The target is a Pre-C2HC domain-containing protein from the beetle Acanthoscelides obtectus, and the sequence here may be just one domain of it. The site is mostly a face of β-strands, with a hydrophobic middle and a rim of polar and charged side chains.

Target sequence: MPHHTFPLPSERNIHAVIRGVHATLSEIEIKEELQQRGYSPLHIIRLKRGGGVPMPLVVVILPKIEKSQQLFNEHELLGLAIRVEVQKNSRLIG

The starting design, a 64-residue minibinder: SVEIEIYKEGGRYYVRTNSDEELGEQIANLFNYIQDDPSIYSLFDSEEDFEEWMLEFARRVLGQ

A model of the two together, with the target as the first chain:
């Protein structure tokens, strides 16, 4: 046991990777839909490959609040079948 | 002005910044998560393309 104690680093945000978001959907359209469902996305950033070619994946950064955890239960967005994955946190677990 | 450095050491990406150091660490963890997932990472044409996307990402997130 260390002879001094510091609080563990706390996560401020969660990062989610959403698959299945067709390249024709803009980041603004995705943001507005998530907001309509009650989420508070801080950033929505599409993955792109060489030459700026959009991929059907986006990263969504959300505040670490209870509502944001519900994102991982979403399986549809704007008529598309999606899969939401949690980026592993850097936080130490017990 | 926000300074952002993304570098690779021992096969892992790190983010150094004069802005939000904790957010920089979270971003690096995301980059490594993507690198470790072949179903995502294989969609990039090259490591250079991935690095270009990472820099754009970091500028948007840390540059606010």
């Amino acid at each position: 046991m260390p002879h001094h104690t510091f609080p563990l680093p706390s996560e401020r945000n969660i990062h989610a990777v959403i698959r299945g978001v067709h390249a024709t959907l803009s980041e603004i359209e995705i943001k507005e839909e998530l907001q309509q469902r009650g989420y508070s996305p801080l950033h929505i950033i599409r993955l792109k490959r060489g030459g700026g070619v959009p991929m059907p994946l986006v990263v969504v950064i959300l505040p670490k609040i209870e509502k944001s955890q519900q994102l991982f239960n979403e399986h549809e967005l704007l008529g598309l079948a999606i899969r939401v994955e949690v980026q592993k946190n850097s936080r130490l677990i017990g | 002005s926000v300074e952002i450095e993304i570098y690779k050491e021992g096969g892992r990406y790190y983010v150094r910044t004069n802005s939000d150091e904790e957010l920089g660490e979270q971003i690096a963890n995301l980059f490594n998560y993507i690198q470790d997932d072949p179903s995502i990472y294989s969609l990039f044409d090259s490591e250079e393309d991935f690095e270009e996307w990472m820099l754009e990402f970091a500028r948007r997130v840390l540059g606010q």

All structures and binding effects described here are computed predictions, and none has been measured in an experiment.

Three binder helices meet the site at the start. On the first, Q26 hydrogen-bonds to the backbone of target N13 and L30 rests on target V59. On and just after the second, I40, L43 and F44 cover target L47, M55 and L57. On the third, W53, F57 and V61 lie across the patch around target I45, V59 and I61. Each round mutates the best design so far, which I'll call the baseline. Mutations are always in the binder.

Round 1 tries Q26→Y, which is predicted to bind far worse. The glutamine's amide reaches the backbone of target N13, while the tyrosine variant has no reliable bound arrangement. A rigid aromatic ring may be a poor replacement for a flexible polar arm at this strand, though that is an inference. Q26 stays.

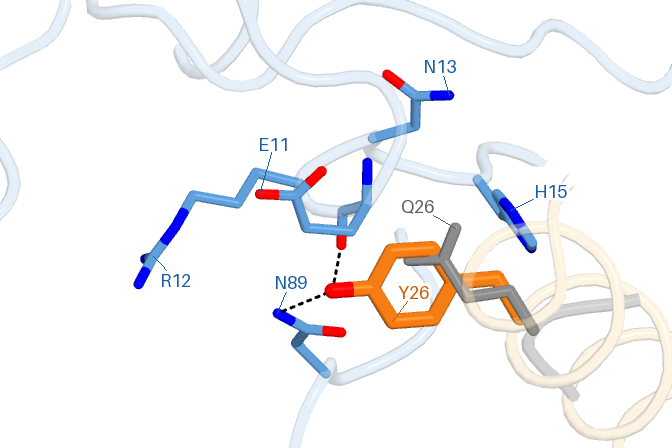
Q26→Y beside target R12, N13 and H15, with the old side chain in gray, the new one in orange and target residues in blue. The close-ups each come from a single predicted structure, whose polar contacts are dashed; some don't hold up in repeat predictions, and the text doesn't count them.

In round 2, D37→N comes out far behind in the prediction. D37, in the loop after the first helix, forms a salt bridge with target R19 but also sits near the like charge of target E85. Asparagine removes attraction and repulsion together, and the variant cannot be placed with confidence. The salt bridge seems to be worth more than the repulsion costs.

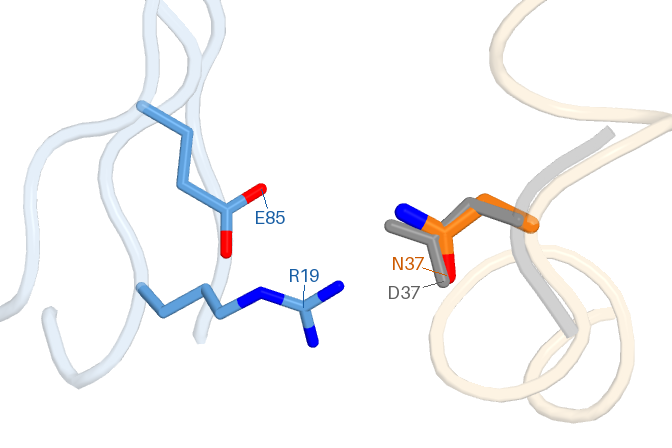
D37→N with target R19 and E85.

Round 3, E25→K, is predicted to impair binding severely. E25 is on the first helix and has no consistent partner on the target, and the variant's placement is uncertain, so contacts don't explain this one. Possibly extra positive charge is unwelcome near a site rich in arginine.

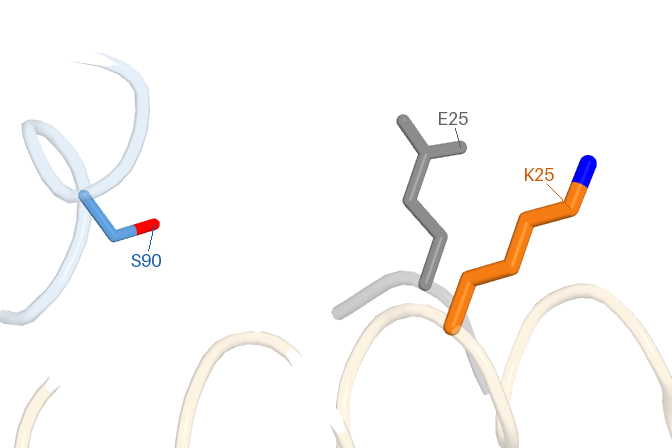
E25→K with target S90.

Round 4 combines E22→Q + Q26→M, and the pair is predicted to improve binding. Position 22, on the first helix, only grazes the target loop around S10 and R12 in either form, but glutamine removes a negative charge near target E11. Methionine at 26 trades the backbone hydrogen bond for packing against target P9, N13 and H15. Either change could be responsible, and both go into the new baseline.

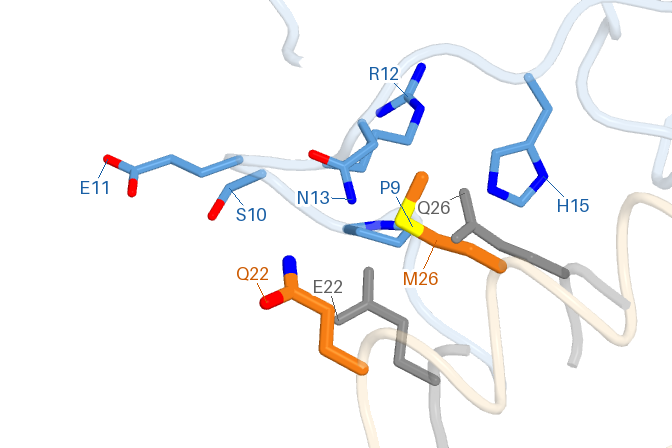
E22→Q + Q26→M along target P9 to N13 and H15.

With D49→N, round 5 comes out ahead in the prediction. The aspartate, on the third helix, lies against target G50, and the asparagine only brushes it. A lighter contact doesn't account for the gain, so all I'd conclude is that the model prefers the neutral amide to the acid here. N49 is carried forward.

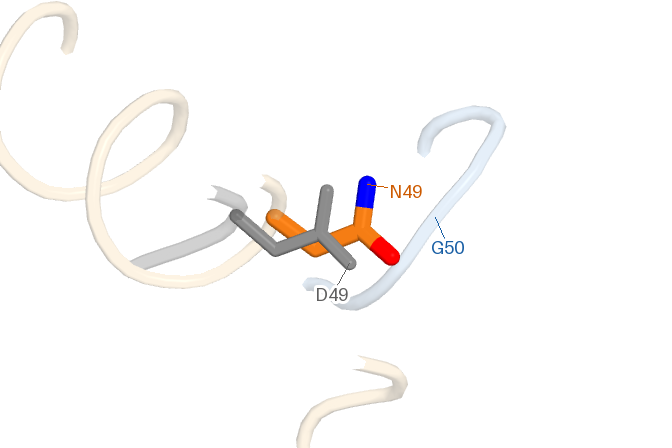
D49→N next to target G50.

Round 6 brings L23→D + I40→L, predicted to be very damaging. L23 on the first helix has only a glancing contact with target N13, whereas I40 on the second sits against target R19 and L57. The variant yields no trustworthy complex. Aspartate could destabilize the helix, or leucine's different branching could spoil the fit, and this round can't separate the two.

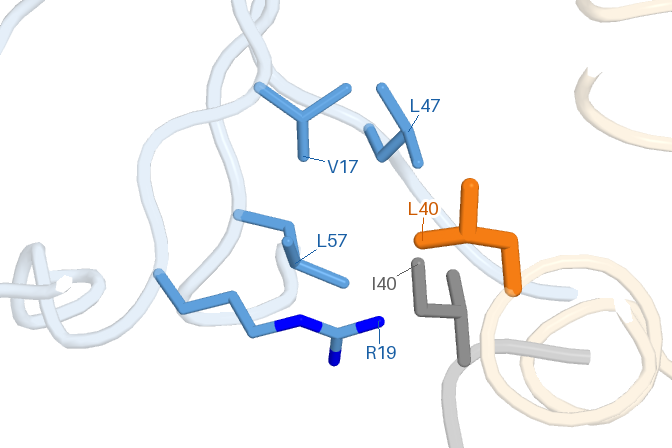
I40→L among target V17, R19, L47 and L57.

Round 7 is M26→F + V61→I, and it is predicted to bind much worse. Residue 26 keeps target H15 but exchanges target N13 for I61. Binder residue 61, on the third helix, keeps target H43 and moves from target I61 to I45. Elsewhere, binder W53 loses target V59, and binder R60 loses its hydrogen bond to the backbone of target I44. The bulkier pair appears to nudge the third helix out of position, and neither is kept.

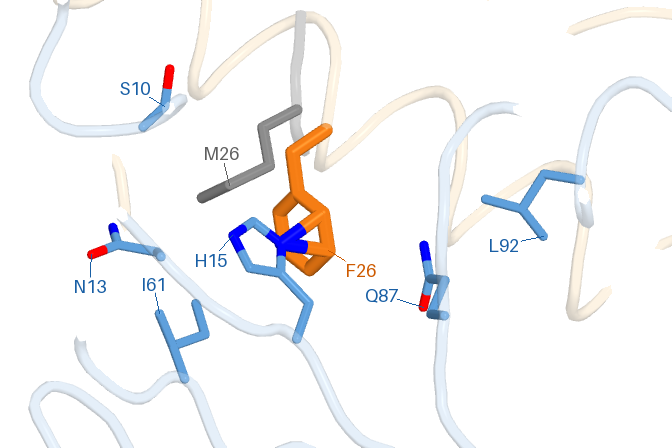
M26→F with target N13, H15 and I61.

In round 8, R12→E + L43→I falls far behind in the prediction. The binder's own R12 is on its second strand, with no lasting target contact, while L43 on the second helix leans on target M55. No dependable bound structure emerges. A β-branched isoleucine might suit the helix or that contact less well, but the charge reversal could also matter.

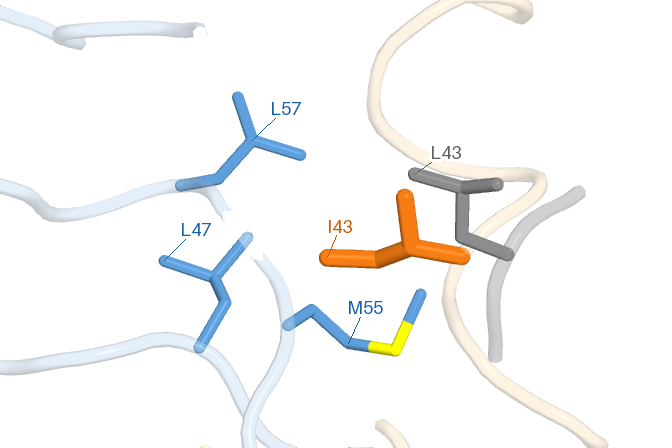
L43→I near target L47, M55 and L57.

Round 9 tests L30→K + R60→M, which is predicted to be very harmful. L30 covers target V59. R60, on the third helix, makes a salt bridge with target E27, hydrogen-bonds to the backbone of target I44 and lies along target I45. The variant's position is unresolved, but chemistry suggests two problems: lysine brings a charge onto a hydrophobic surface, and methionine cannot make arginine's polar interactions.

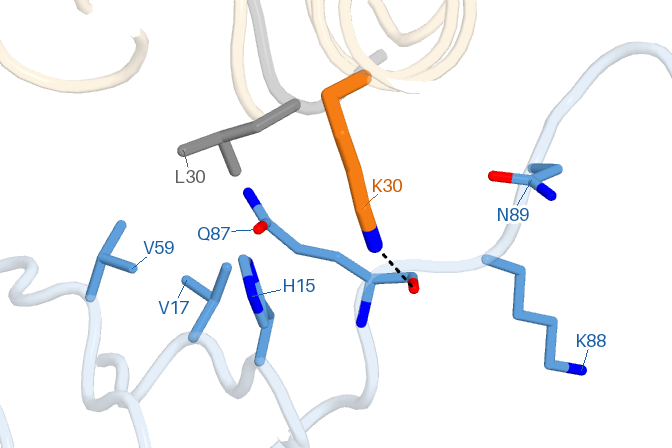
L30→K with target H15, V17, V59 and Q87.

Round 10, Q22→E + M26→Q, is predicted to bind far worse than the baseline. It restores the starting residues at both positions. Q26 regains its hydrogen bond to the target N13 backbone and touches target R12, N13 and H15, and binder L30 picks up target H15, but E22 now sits near the negative charge of target E11. That repulsion may outweigh the added contacts, although it isn't isolated here. Q22 and M26 remain.

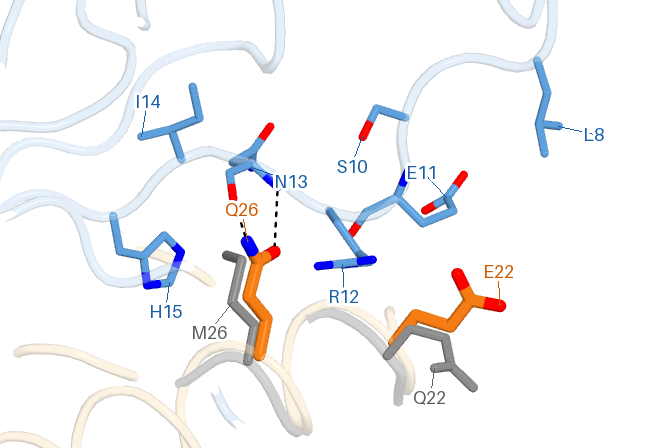
Q22→E + M26→Q beside target E11, R12, N13 and H15.

For round 11, Q22→V + N29→Q is predicted to impair binding greatly. Both first-helix residues are peripheral, with Q22 skimming target P9 and N29 skimming target Q87 and R91. Such light contacts don't explain why the model can no longer settle on a complex. Valine's low helix propensity is one possibility.

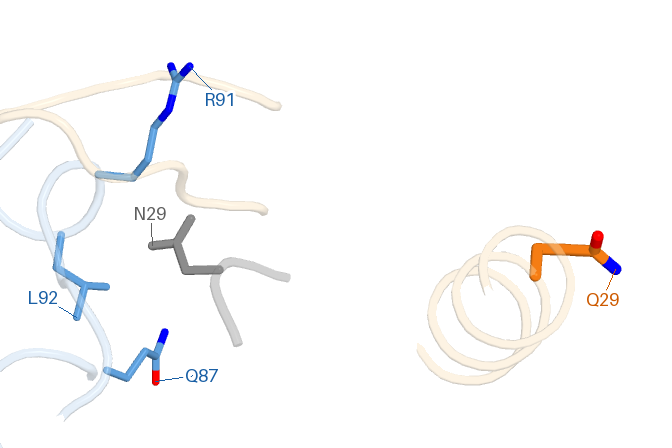
N29→Q near target Q87, R91 and L92, with the variant overlaid on the earlier design's pose.

Round 12 pairs D45→Q + V61→L and comes out far behind in the prediction. D45, in the loop before the third helix, lies against target R49 and hydrogen-bonds to the backbone of target G50. V61 fits against target H43 and I61. With no reliable structure for the variant, I can only suggest that the loop needs its short acid, or that leucine is too large at 61. The latter would fit round 7, but that round also had two mutations.

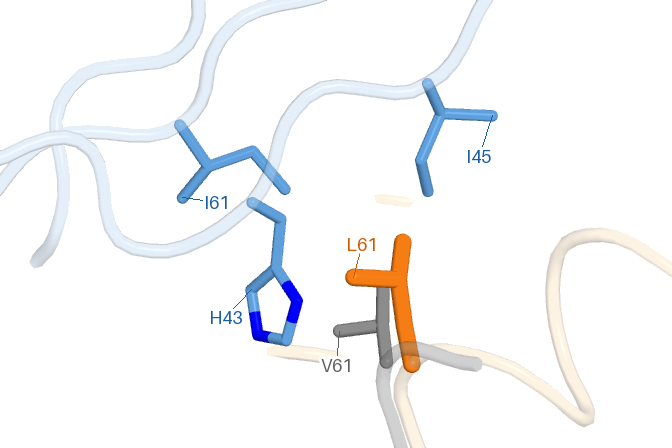
V61→L with target H43, I45 and I61.

Round 13 applies D37→N to the present baseline, and it is again predicted to be very damaging. D37 still pairs with target R19 near target E85, and without its charge the binding arrangement again becomes uncertain. Seeing this in two backgrounds strengthens the case that the salt bridge is an anchor.

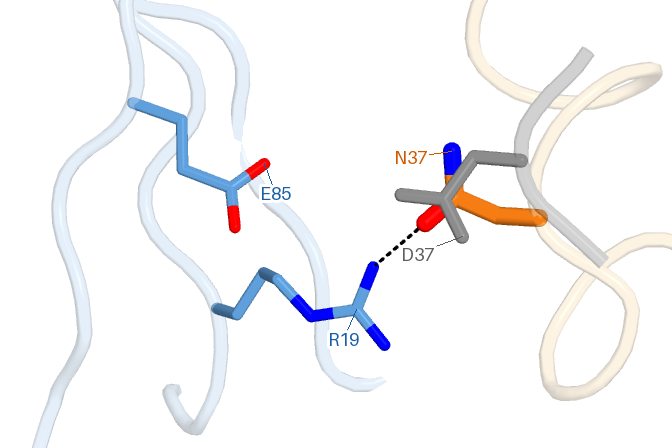
D37→N beside target R19 and E85.

In round 14, E56→N is predicted to bind much worse. This third-helix glutamate forms a salt bridge with target K48 in the starting design but hardly reaches it in the baseline, so direct contact explains little. The variant isn't placed convincingly. Lost longer-range attraction or asparagine's poor fit in helices could contribute.

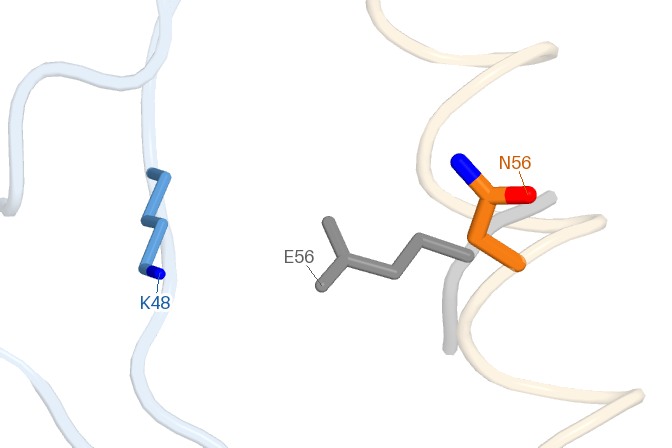
E56→N with target K48.

Round 15 makes the single change M26→E, which is predicted to be advantageous. Methionine simply rests against target N13 and H15. Glutamate keeps that packing, hydrogen-bonds to both, and adds a hydrogen bond to the backbone of target R12. Binder D20 also gains a salt bridge with target R12, while binder Y33 loses its hydrogen bond to target E85. This edge of the site offers hydrogen-bond donors, and a carboxylate on a flexible arm seems well matched to them. E26 joins the baseline.

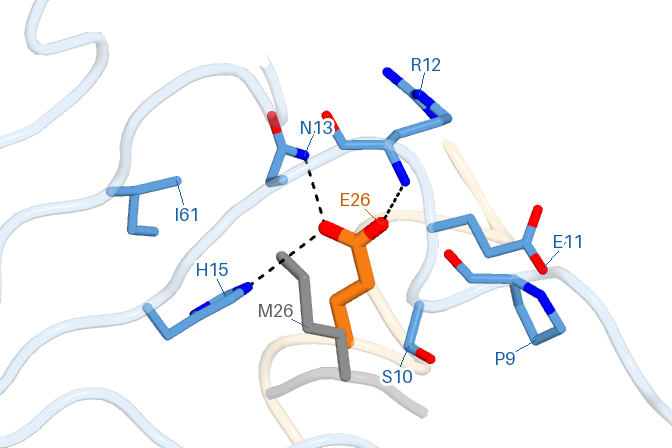
M26→E with target R12, N13 and H15.

With N49→K, round 16 lands far behind in the prediction. In this baseline binder N49 lies against target R49, and the lysine variant gives no credible complex. A positive charge beside target K48 and R49 is a likely cause. Charge can't be the whole story at this position, though, since asparagine also outdoes aspartate in round 5.

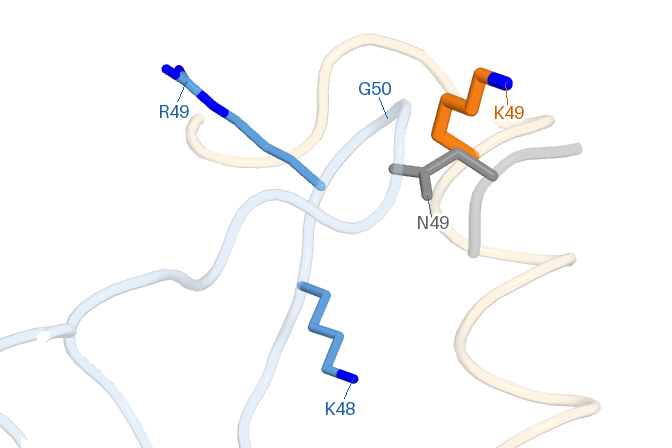
N49→K beside target K48, R49 and G50.

Round 17, F44→I, is predicted to be strongly harmful. From the loop after the second helix, phenylalanine covers target L47 and M55, whereas isoleucine only just reaches target R49 and M55. The surroundings shift as well: binder W53 trades target V59 for I45, binder N49 moves from target R49 to G50, and binder Y33 gains target V17. Hydrophobicity alone appears insufficient without the ring's reach and flat surface.

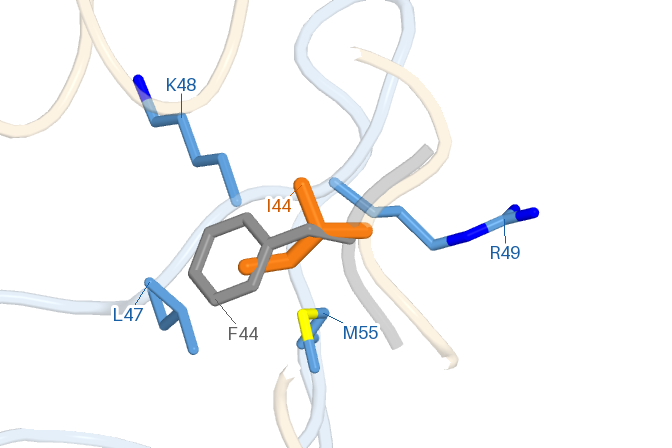
F44→I among target L47, K48, R49 and M55.

Round 18 tries E26→L + R60→K, and the pair is predicted to bind far worse. Leucine contacts target N13, I14 and H15 but cannot make glutamate's hydrogen bonds. Lysine stays on target I45, loses the links to target E27 and the I44 backbone, and ends up near the positive charge of target K48. Binder Q22, L30 and Y33 gain packing against target S10, H15 and V17 respectively, which apparently doesn't repay the polar losses. Neither mutation is kept.

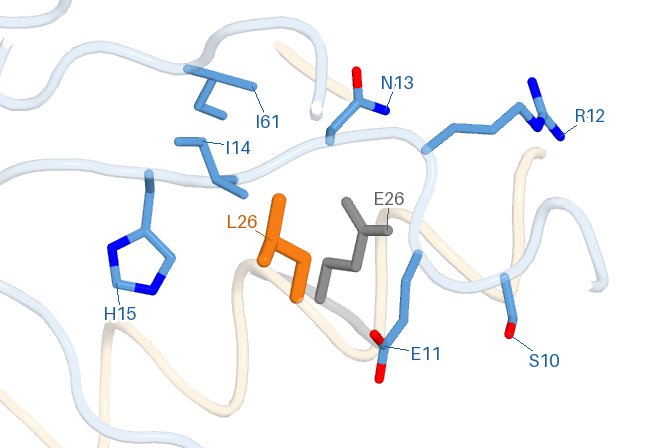
E26→L with target R12, N13, I14 and H15.

The best design overall is the one from round 15, which comes out far ahead of the start in the prediction. It carries E22→Q + Q26→E + D49→N, with position 26 having passed through methionine.

Its sequence: SVEIEIYKEGGRYYVRTNSDEQLGEEIANLFNYIQDDPSIYSLFDSEENFEEWMLEFARRVLGQ

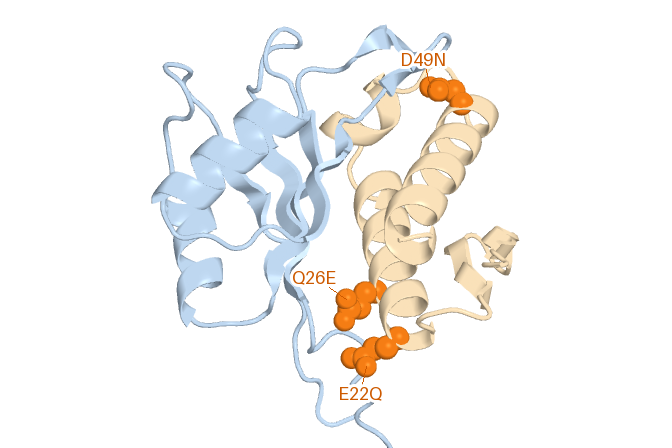
The whole final complex, with the target in pale blue, the binder in pale orange and the side chains that differ from the start as orange spheres.

For this target, the predictions favor a closely fitted hydrophobic center. Binder L30, W53, F57 and V61 cover the patch around target I45, V59 and I61, while binder I40, L43 and F44 cover target L47, M55 and L57. Phenylalanine is clearly preferred to isoleucine at 44. The case for W53 and F57 rests on their modelled contacts, since neither is mutated, and the other core positions are tested only in pairs.

Around that center, the predictions favor specific polar partners on the binder: glutamate at 26 for target R12, N13 and H15, aspartate at 37 for target R19, a neutral amide at 49, and glutamate kept at 56. With less direct support, they also favor arginine at 60 for target E27 and the I44 backbone, aspartates at 20 and 45 for target R12 and R49, and glutamine at 22. They argue against an aromatic ring at 26, lysine at 25 or 49, and neutralizing D37 or E56. Swaps among similar hydrophobic residues deserve caution too, because every variant here that contains one is predicted to bind far worse.